The target is a BTB domain-containing protein from a bilaterian animal. Its binding site is a largely hydrophobic surface formed by helices, neighboring loops and a little strand, with charged residues along the margins.

Target sequence: CSPPLMASKENGSPLGMGEIIQLNVGGTRFNTSRQTLMWVPDSFFSSLLSGRISTLRDETGAIFIDRDPTAFAPILNFLRTKELDLR

The starting design is a 71-residue minibinder: PPPPFSPRLRRIARIFLRIIRRVLEEEGLEDSPEAIERLIEKYMDVFHDFFVPPFDKEEFKAAVLDELRLQ

Predicted complex (target, then binder):
Amino acid sequence: CSPPLMASKENGSPLGMGEIIQLNVGGTRFNTSRQTLMWVPDSFFSSLLSGRISTLRDETGAIFIDRDPTAFAPILNFLRTKELDLR
Amino acid sequence: PPPPFSPRLRRIARIFLRIIRRVLEEEGLEDSPEAIERLIEKYMDVFHDFFVPPFDKEEFKAAVLDELRLQ
């Protein structure tokens, strides 16, 4: 019986690995998990999600990336497979 | 002799090649040096812009081609 007190905490999965991230890449919407974007530790996305880089957002709150979505899509799809051997 | 490519650059080159090979297969393109180089050129700028700190594009292209030869 503490629904109002739950609003005082950032409890929507503090680990964040299941969080859905909305991206707007050149006008094309992509939705993916935080885990997918964080798979490359030395990437633009890891800096973006850490808050170190200021981001543009559209009216829906999606992160805007001024890039060609047709070049972006295969890169994102590959990250989803988690087949990278970065270590 | 010149120093070898950095471990970071080699890792990034491997990632890029796996993406390139997947695109090659999905689009049914010929597995030829010309088709692969065309894909490298098409995707290089977008891929390069995702990394901080940035790497040198000519050195990266050389690393990608070296990695391709080793496969």

All structures and binding outcomes here are computational estimates, and none has been measured.

At the outset, the binder's first helix lays Ile15, Arg18, Ile19 and Val23 along the target between Pro74 and Leu86. Its second helix brings Tyr43, Val46, Phe47 and Phe50 to the surface around target Ala71 and Ile75. Each step applies one or more swaps to the incumbent, the best binder design so far.

## Step 1: positions 19, 47 and 49

With isoleucine 19 to methionine, phenylalanine 47 to methionine and aspartate 49 to glutamine, predicted affinity is lower than the incumbent's. The variant cannot be placed reliably on the target. Flexible chains replace stiffer ones against target Ile75, and the charge that paired with target Arg67 disappears. Either change could be responsible.

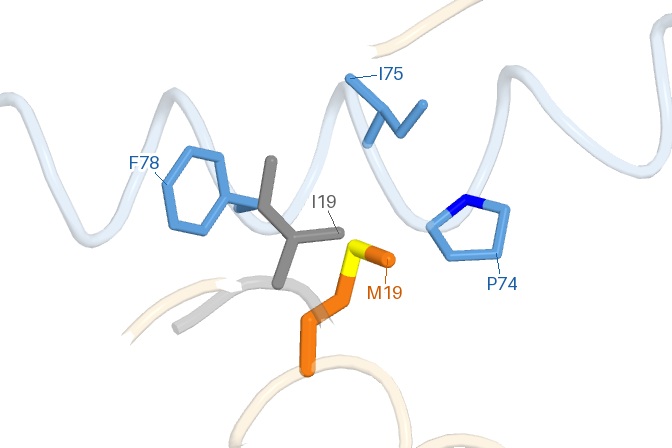
Isoleucine 19 to methionine beside target Pro74, Ile75 and Phe78, with the old side chain gray, the new one orange and target residues blue. Only one of the repeated predictions is pictured each time, with dashes for its possible hydrogen bonds; the description keeps to bonds found in a majority of the models.

## Step 2: positions 18, 22, 43 and 50

Modeling suggests that, upon swapping arginine 18 to serine, arginine 22 to glutamine, tyrosine 43 to alanine and phenylalanine 50 to leucine, the binder loses much of its affinity. No dependable complex emerges. Alanine is probably too small to cover target Ala71 and Pro74 as the tyrosine does, but the four effects cannot be separated here.

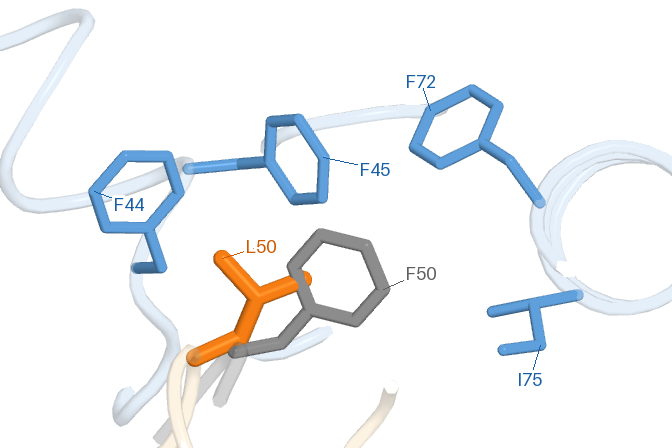
Phenylalanine 50 to leucine, overlaid on the earlier pose, near target Phe44, Phe45, Phe72 and Ile75.

## Step 3: position 19

In this binder, isoleucine 19 to leucine leaves predicted binding about the same. Leucine keeps the first helix's contacts with target Ile75 and Phe78 and also reaches Pro74. Another branched hydrocarbon apparently serves equally well, and the incumbent stays.

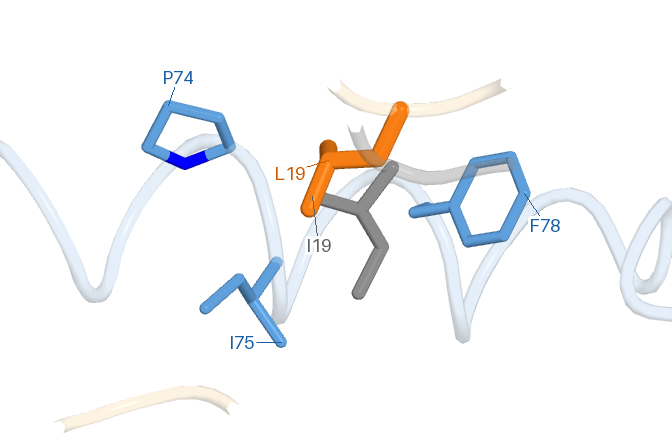
Isoleucine 19 to leucine beside target Pro74, Ile75 and Phe78.

## Step 4: position 22

On the computed evidence, arginine 22 to tryptophan is essentially neutral for binding. Arginine only grazes the target, whereas the indole rests against its Pro74, Asn77 and Phe78. Meanwhile, binder Phe50 shifts from target Ile75 toward Ile65 and Arg67. The added contact brings no clear benefit, and the swap is not kept.

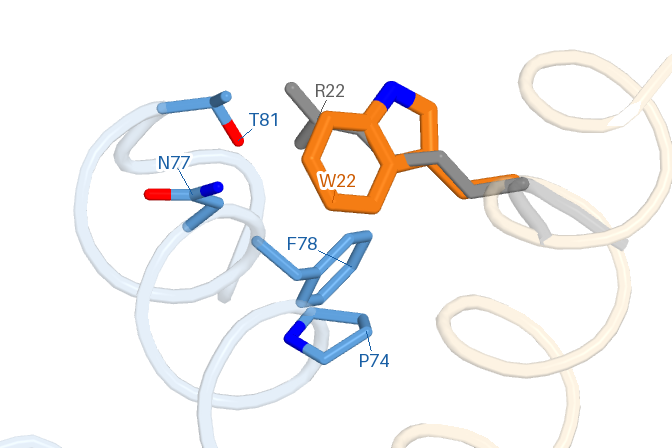
Arginine 22 to tryptophan near target Pro74, Asn77, Phe78 and Thr81.

## Step 5: positions 18, 50 and 52

Consider arginine 18 to serine, phenylalanine 50 to leucine and valine 52 to threonine. Together they help predicted binding, and all three are carried forward. Binder Ser18 still touches target Phe78, without the salt bridge to Glu83. Binder Leu50 retains the backbone hydrogen bond to target Phe44 and the contact with Phe45, but leaves Phe72 and Ile75.

In the following loop, where valine hardly met the target, Thr52 makes a backbone hydrogen bond with target Asp42 and leans on Phe44, which may outweigh those losses. Since the first two swaps also appear in step 2, they are unlikely to explain that loss by themselves.

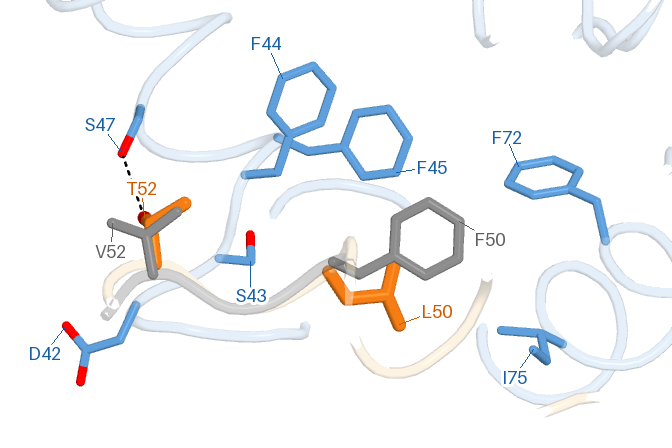
Phenylalanine 50 to leucine and valine 52 to threonine near target Asp42, Phe44, Phe45 and Phe72.

## Step 6: positions 11, 15 and 42

The variant combining arginine 11 to phenylalanine, isoleucine 15 to methionine and lysine 42 to alanine has lower computed affinity than the incumbent. Neither Phe11 nor Ala42 holds a lasting contact, and Met15 meets target Phe78 in place of Leu84 and Leu86. Binder Arg11 also lay against Leu86, so release of this target loop is a plausible cause.

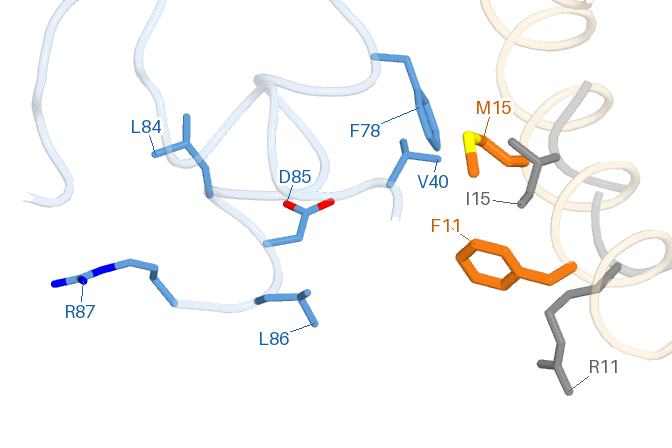
Isoleucine 15 to methionine and arginine 11 to phenylalanine near target Phe78, Leu84 and Leu86.

## Step 7: position 15

Modeling indicates that swapping isoleucine 15 to arginine costs the binder affinity. Arginine maintains contact with target Leu86 but loses Leu84. A long, charged side chain probably suits this pair of leucines less well than a compact hydrocarbon.

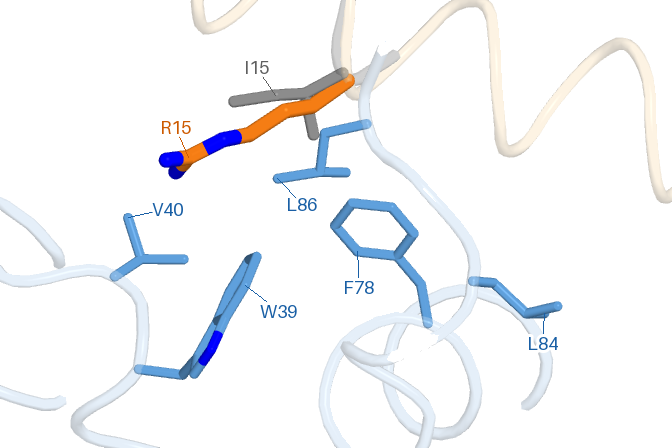
Isoleucine 15 to arginine near target Trp39, Phe78, Leu84 and Leu86.

## Step 8: positions 25, 40, 59 and 65

In this binder, glutamate 25 to arginine, isoleucine 40 to lysine, glutamate 59 to threonine and leucine 65 to glutamate jointly boost predicted binding, giving a new incumbent. These positions, spread over all three helices, make no stable target contact before or after.

Elsewhere, binder Arg8 gains hydrogen bonds to the backbone of target Pro41 and Asp42, binder Ile15 trades target Leu84 for Trp39, and binder Arg22 loses a salt bridge to target Glu83. The benefit may be indirect, perhaps through a change in how the helices sit.

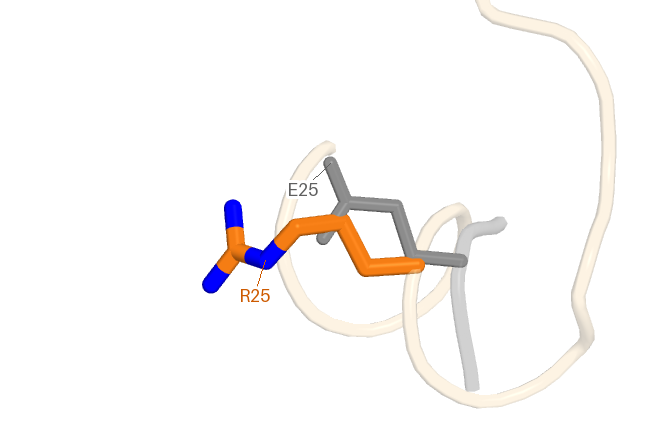
Glutamate 25 to arginine, with no target residue near enough to draw.

## Step 9: positions 22, 42, 49 and 51

Taken together, arginine 22 to serine, lysine 42 to histidine, aspartate 49 to methionine and phenylalanine 51 to arginine are a large predicted loss for binding. The incumbent's Phe51 nestles among target Val40, Phe45, Ile75 and Leu79, of which arginine retains only Val40. A charge in this oily pocket is a likely liability.

The binder also loses the hydrogen bonds made by Arg8 and Arg22, although its Asp45 takes over the salt bridge to target Arg67.

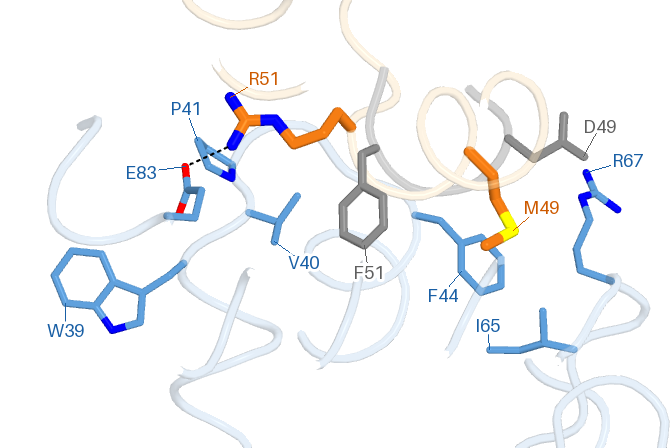
Phenylalanine 51 to arginine and aspartate 49 to methionine near target Val40, Phe44, Ile65 and Arg67.

## Step 10: positions 15, 50 and 51

Take isoleucine 15 to phenylalanine, leucine 50 to arginine and phenylalanine 51 to alanine. They hurt predicted binding severely, leaving no credible bound arrangement. The incumbent's Leu50 now lies among target Phe44, Phe45, Ile65 and Phe72. Putting a charge there while removing the adjacent ring probably dismantles the second helix's hydrophobic anchor.

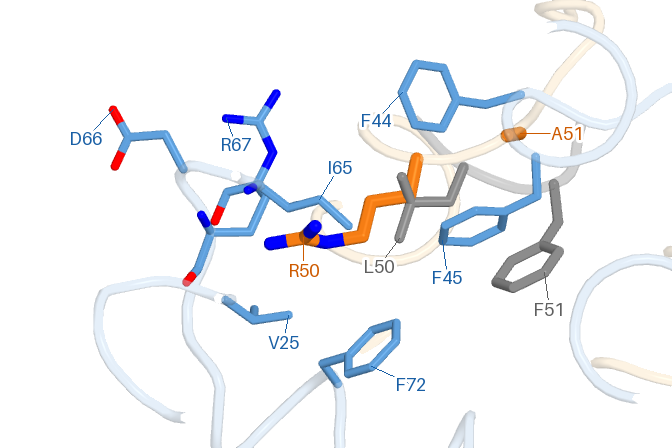
Leucine 50 to arginine and phenylalanine 51 to alanine, overlaid on the earlier pose, near target Phe44, Phe45, Ile65 and Phe72.

## Step 11: position 19

With isoleucine 19 to lysine, expected affinity is far below the incumbent's, and the binder's placement becomes uncertain. Isoleucine sits against target Ile75 and Phe78, which offer an ammonium group little to replace the water it would shed. This isolated swap suggests that the position needs a nonpolar residue.

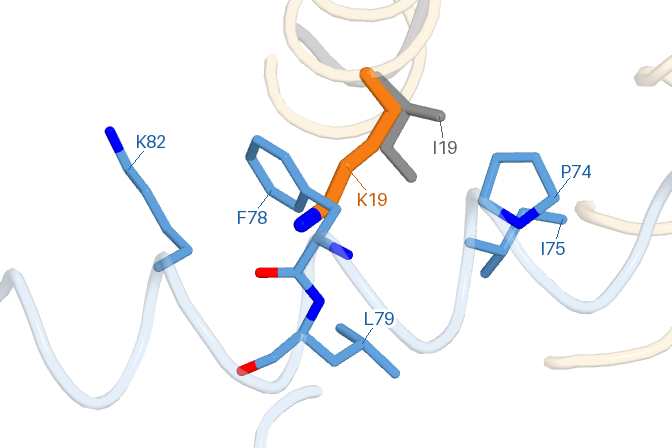
Isoleucine 19 to lysine, overlaid on the earlier pose, near target Ile75, Phe78 and Leu79.

## Step 12: positions 19, 50 and 51

Modeling suggests that, with isoleucine 19 to methionine, leucine 50 to lysine and phenylalanine 51 to valine, affinity falls steeply. No well-defined complex is available to inspect. As in step 10, a charge at binder position 50 accompanies a smaller residue at 51, presumably a poor match for the surface around target Phe45.

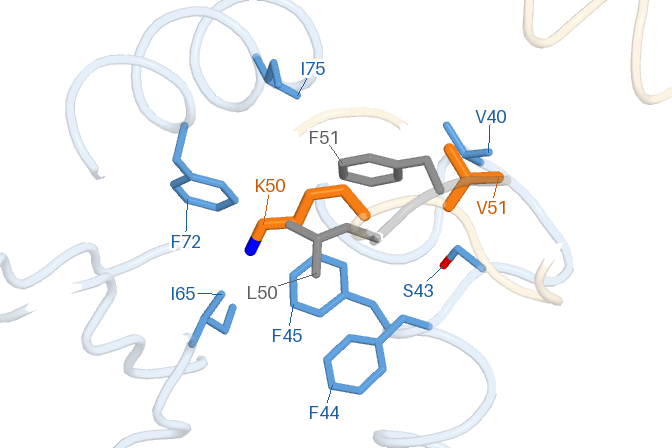
Leucine 50 to lysine and phenylalanine 51 to valine, overlaid on the earlier pose, near target Phe44, Phe45, Phe72 and Ile75.

## Step 13: positions 23, 47 and 51

Here valine 23 to serine, phenylalanine 47 to tyrosine and phenylalanine 51 to tyrosine reduce modeled binding. Contacts at the first two positions are unchanged. Binder Tyr51, however, gives up target Ile75 and Leu79 and meets Ser43, while keeping Val40 and Phe45. Its hydroxyl may draw the ring toward more polar surroundings.

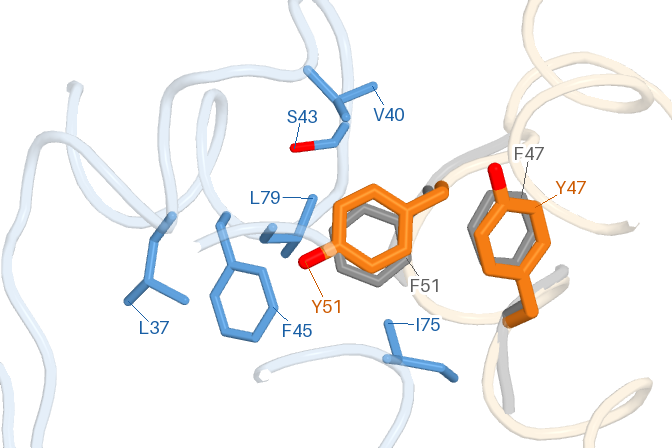
Phenylalanines 51 and 47 to tyrosine near target Val40, Ser43, Phe45, Ile75 and Leu79.

## Step 14: position 19

As computed, isoleucine 19 to valine makes little difference to binding. Though one carbon smaller, valine still reaches target Ile75 and Phe78. With steps 3 and 11, this suggests that hydrophobic character matters more here than exact shape. Isoleucine stays.

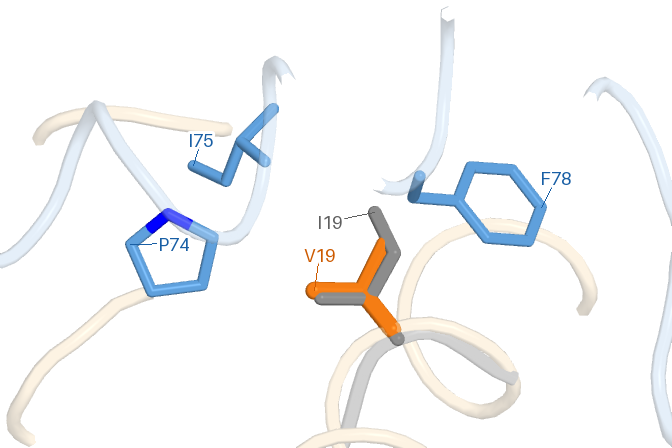
Isoleucine 19 to valine beside target Pro74, Ile75 and Phe78.

## Step 15: position 50

Consider leucine 50 to phenylalanine, which restores the starting residue. It hurts predicted binding. The ring preserves the backbone hydrogen bond and the packing with target Phe44, Phe45 and Ile65, but touches Arg67 instead of Phe72. In this incumbent, the smaller leucine seems to fit the aromatic recess better.

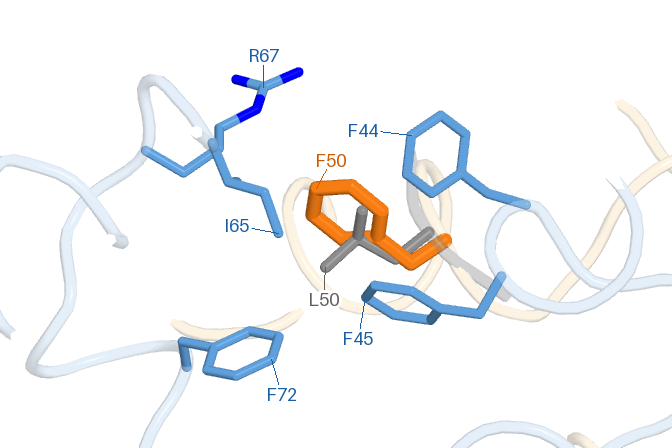
Leucine 50 to phenylalanine among target Phe44, Phe45, Ile65, Arg67 and Phe72.

## Step 16: position 22

With arginine 22 to glutamine, predicted affinity is higher, and the variant becomes the incumbent. Glutamine gives up arginine's hydrogen bond to target Thr81 and lies against Phe78, while binder Phe51 gains target Phe72.

There are losses too, including the hydrogen bonds from binder Arg8 and Leu50 to target Asp42 and Phe44, respectively, so the contacts do not fully explain the gain. Tyrosine 43 to alanine is now the only swap from step 2 not seen in an improved design.

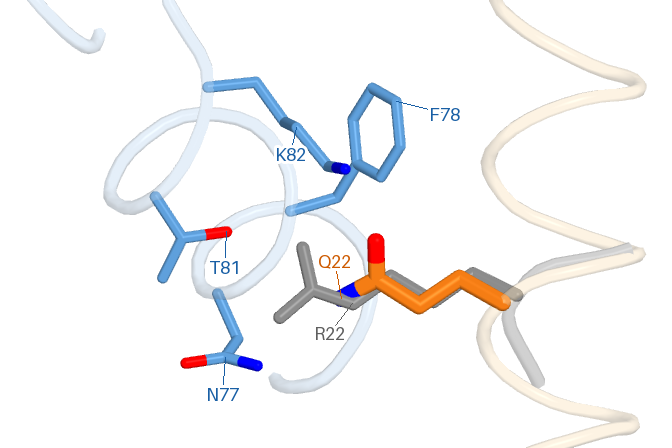
Arginine 22 to glutamine near target Asn77, Phe78, Thr81 and Lys82.

## Step 17: positions 15, 42 and 43

Modeling indicates that, after isoleucine 15 to methionine, lysine 42 to alanine and tyrosine 43 to isoleucine, the binder loses a great deal of affinity. The incumbent's Lys42 and Tyr43 cover target Thr70, Ala71, Pro74 and Ile75, but their replacements hold firmly only to Ile75. Binder Leu50 also sheds most of its packing, despite regaining its backbone hydrogen bond.

The first two swaps accompanied a milder loss in step 6, which casts suspicion on removal of the tyrosine without isolating it.

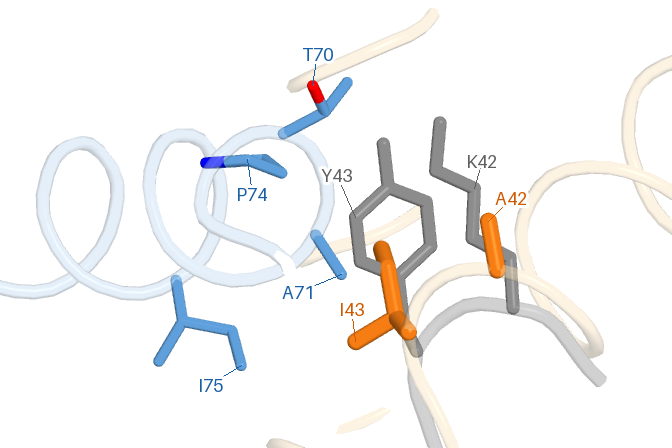
Tyrosine 43 to isoleucine and lysine 42 to alanine beside target Thr70, Ala71, Pro74 and Ile75.

## Step 18: positions 12, 49, 50 and 51

Collectively, isoleucine 12 to valine, aspartate 49 to glutamine, leucine 50 to methionine and phenylalanine 51 to aspartate are a heavy loss for computed binding. The variant finds no convincing seat on the target. A carboxylate facing target Phe45, Phe72, Ile75 and Leu79 is probably costly, and glutamine cannot preserve the salt bridge to Arg67.

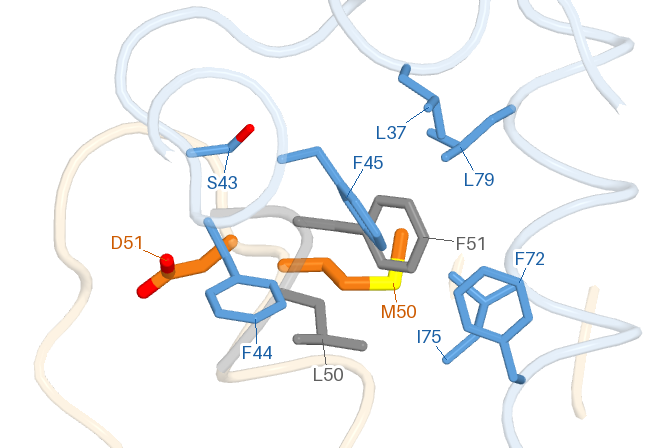
Leucine 50 to methionine and phenylalanine 51 to aspartate near target Phe45, Phe72, Ile75 and Leu79.

## Step 19: positions 22, 26, 52 and 53

Take glutamine 22 to arginine, glutamate 26 to alanine, threonine 52 to valine and proline 53 to lysine. They scarcely change predicted binding, and the incumbent stands. Binder loop positions 52 and 53 let go of the target around Val40 and Asp42. Perhaps in compensation, binder Arg22 forms a salt bridge with target Glu83, and binder Leu50 recovers its backbone hydrogen bond to target Phe44.

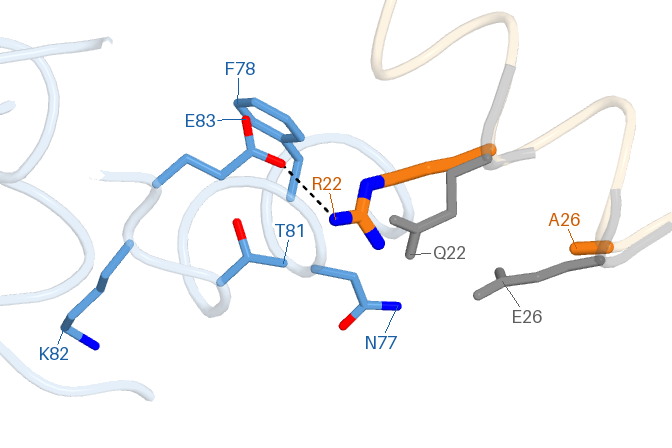
Glutamine 22 to arginine and glutamate 26 to alanine near target Asn77, Phe78 and Glu83.

## What the target wants

The best design is that of step 16, which also carries the swaps of steps 5 and 8. It is predicted to bind far better than the starting design, and its interface is modeled with confidence.

Final sequence: PPPPFSPRLRRIARIFLSIIRQVLREEGLEDSPEAIERLKEKYMDVFHDLFTPPFDKETFKAAVEDELRLQ

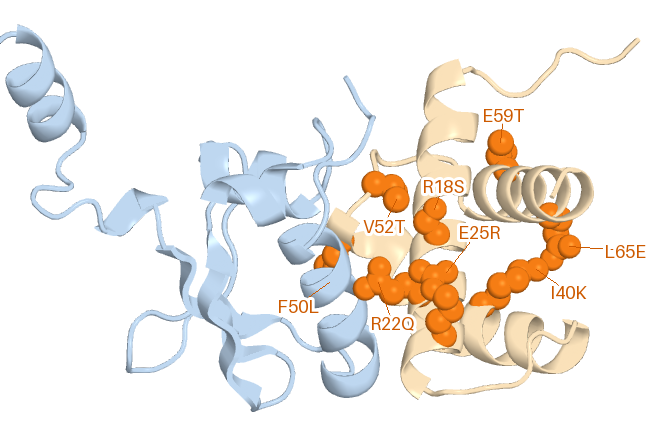
The whole final complex, with the target pale blue, the binder pale orange and side chains that differ from the start as orange spheres.

The predictions favor a hydrophobic center supplied by two helices. On the first, binder position 19 needs a branched hydrocarbon (isoleucine, leucine or valine) against target Ile75 and Phe78. On the second, Leu50 and Phe51 fill the region around target Phe45 and Phe72, while binder Tyr43, Val46 and Phe47 cover the target helix from Ala71 to Ile75. The preference for leucine over phenylalanine at 50 rests on an isolated swap, whereas the case for Tyr43 and Phe51 comes from combinations.

At the rim, the predictions favor isoleucine over arginine at binder position 15 and, other residues being equal, glutamine over arginine at 22. Binder Arg8 and Asp49 complement the charges of target Asp42 and Arg67, though neither is tested alone. The changes to avoid are a charge at 19, 50 or 51, a smaller or more polar residue at 51, and loss of the ring at 43. Extra contact need not improve predicted binding, and swaps outside the interface sometimes do.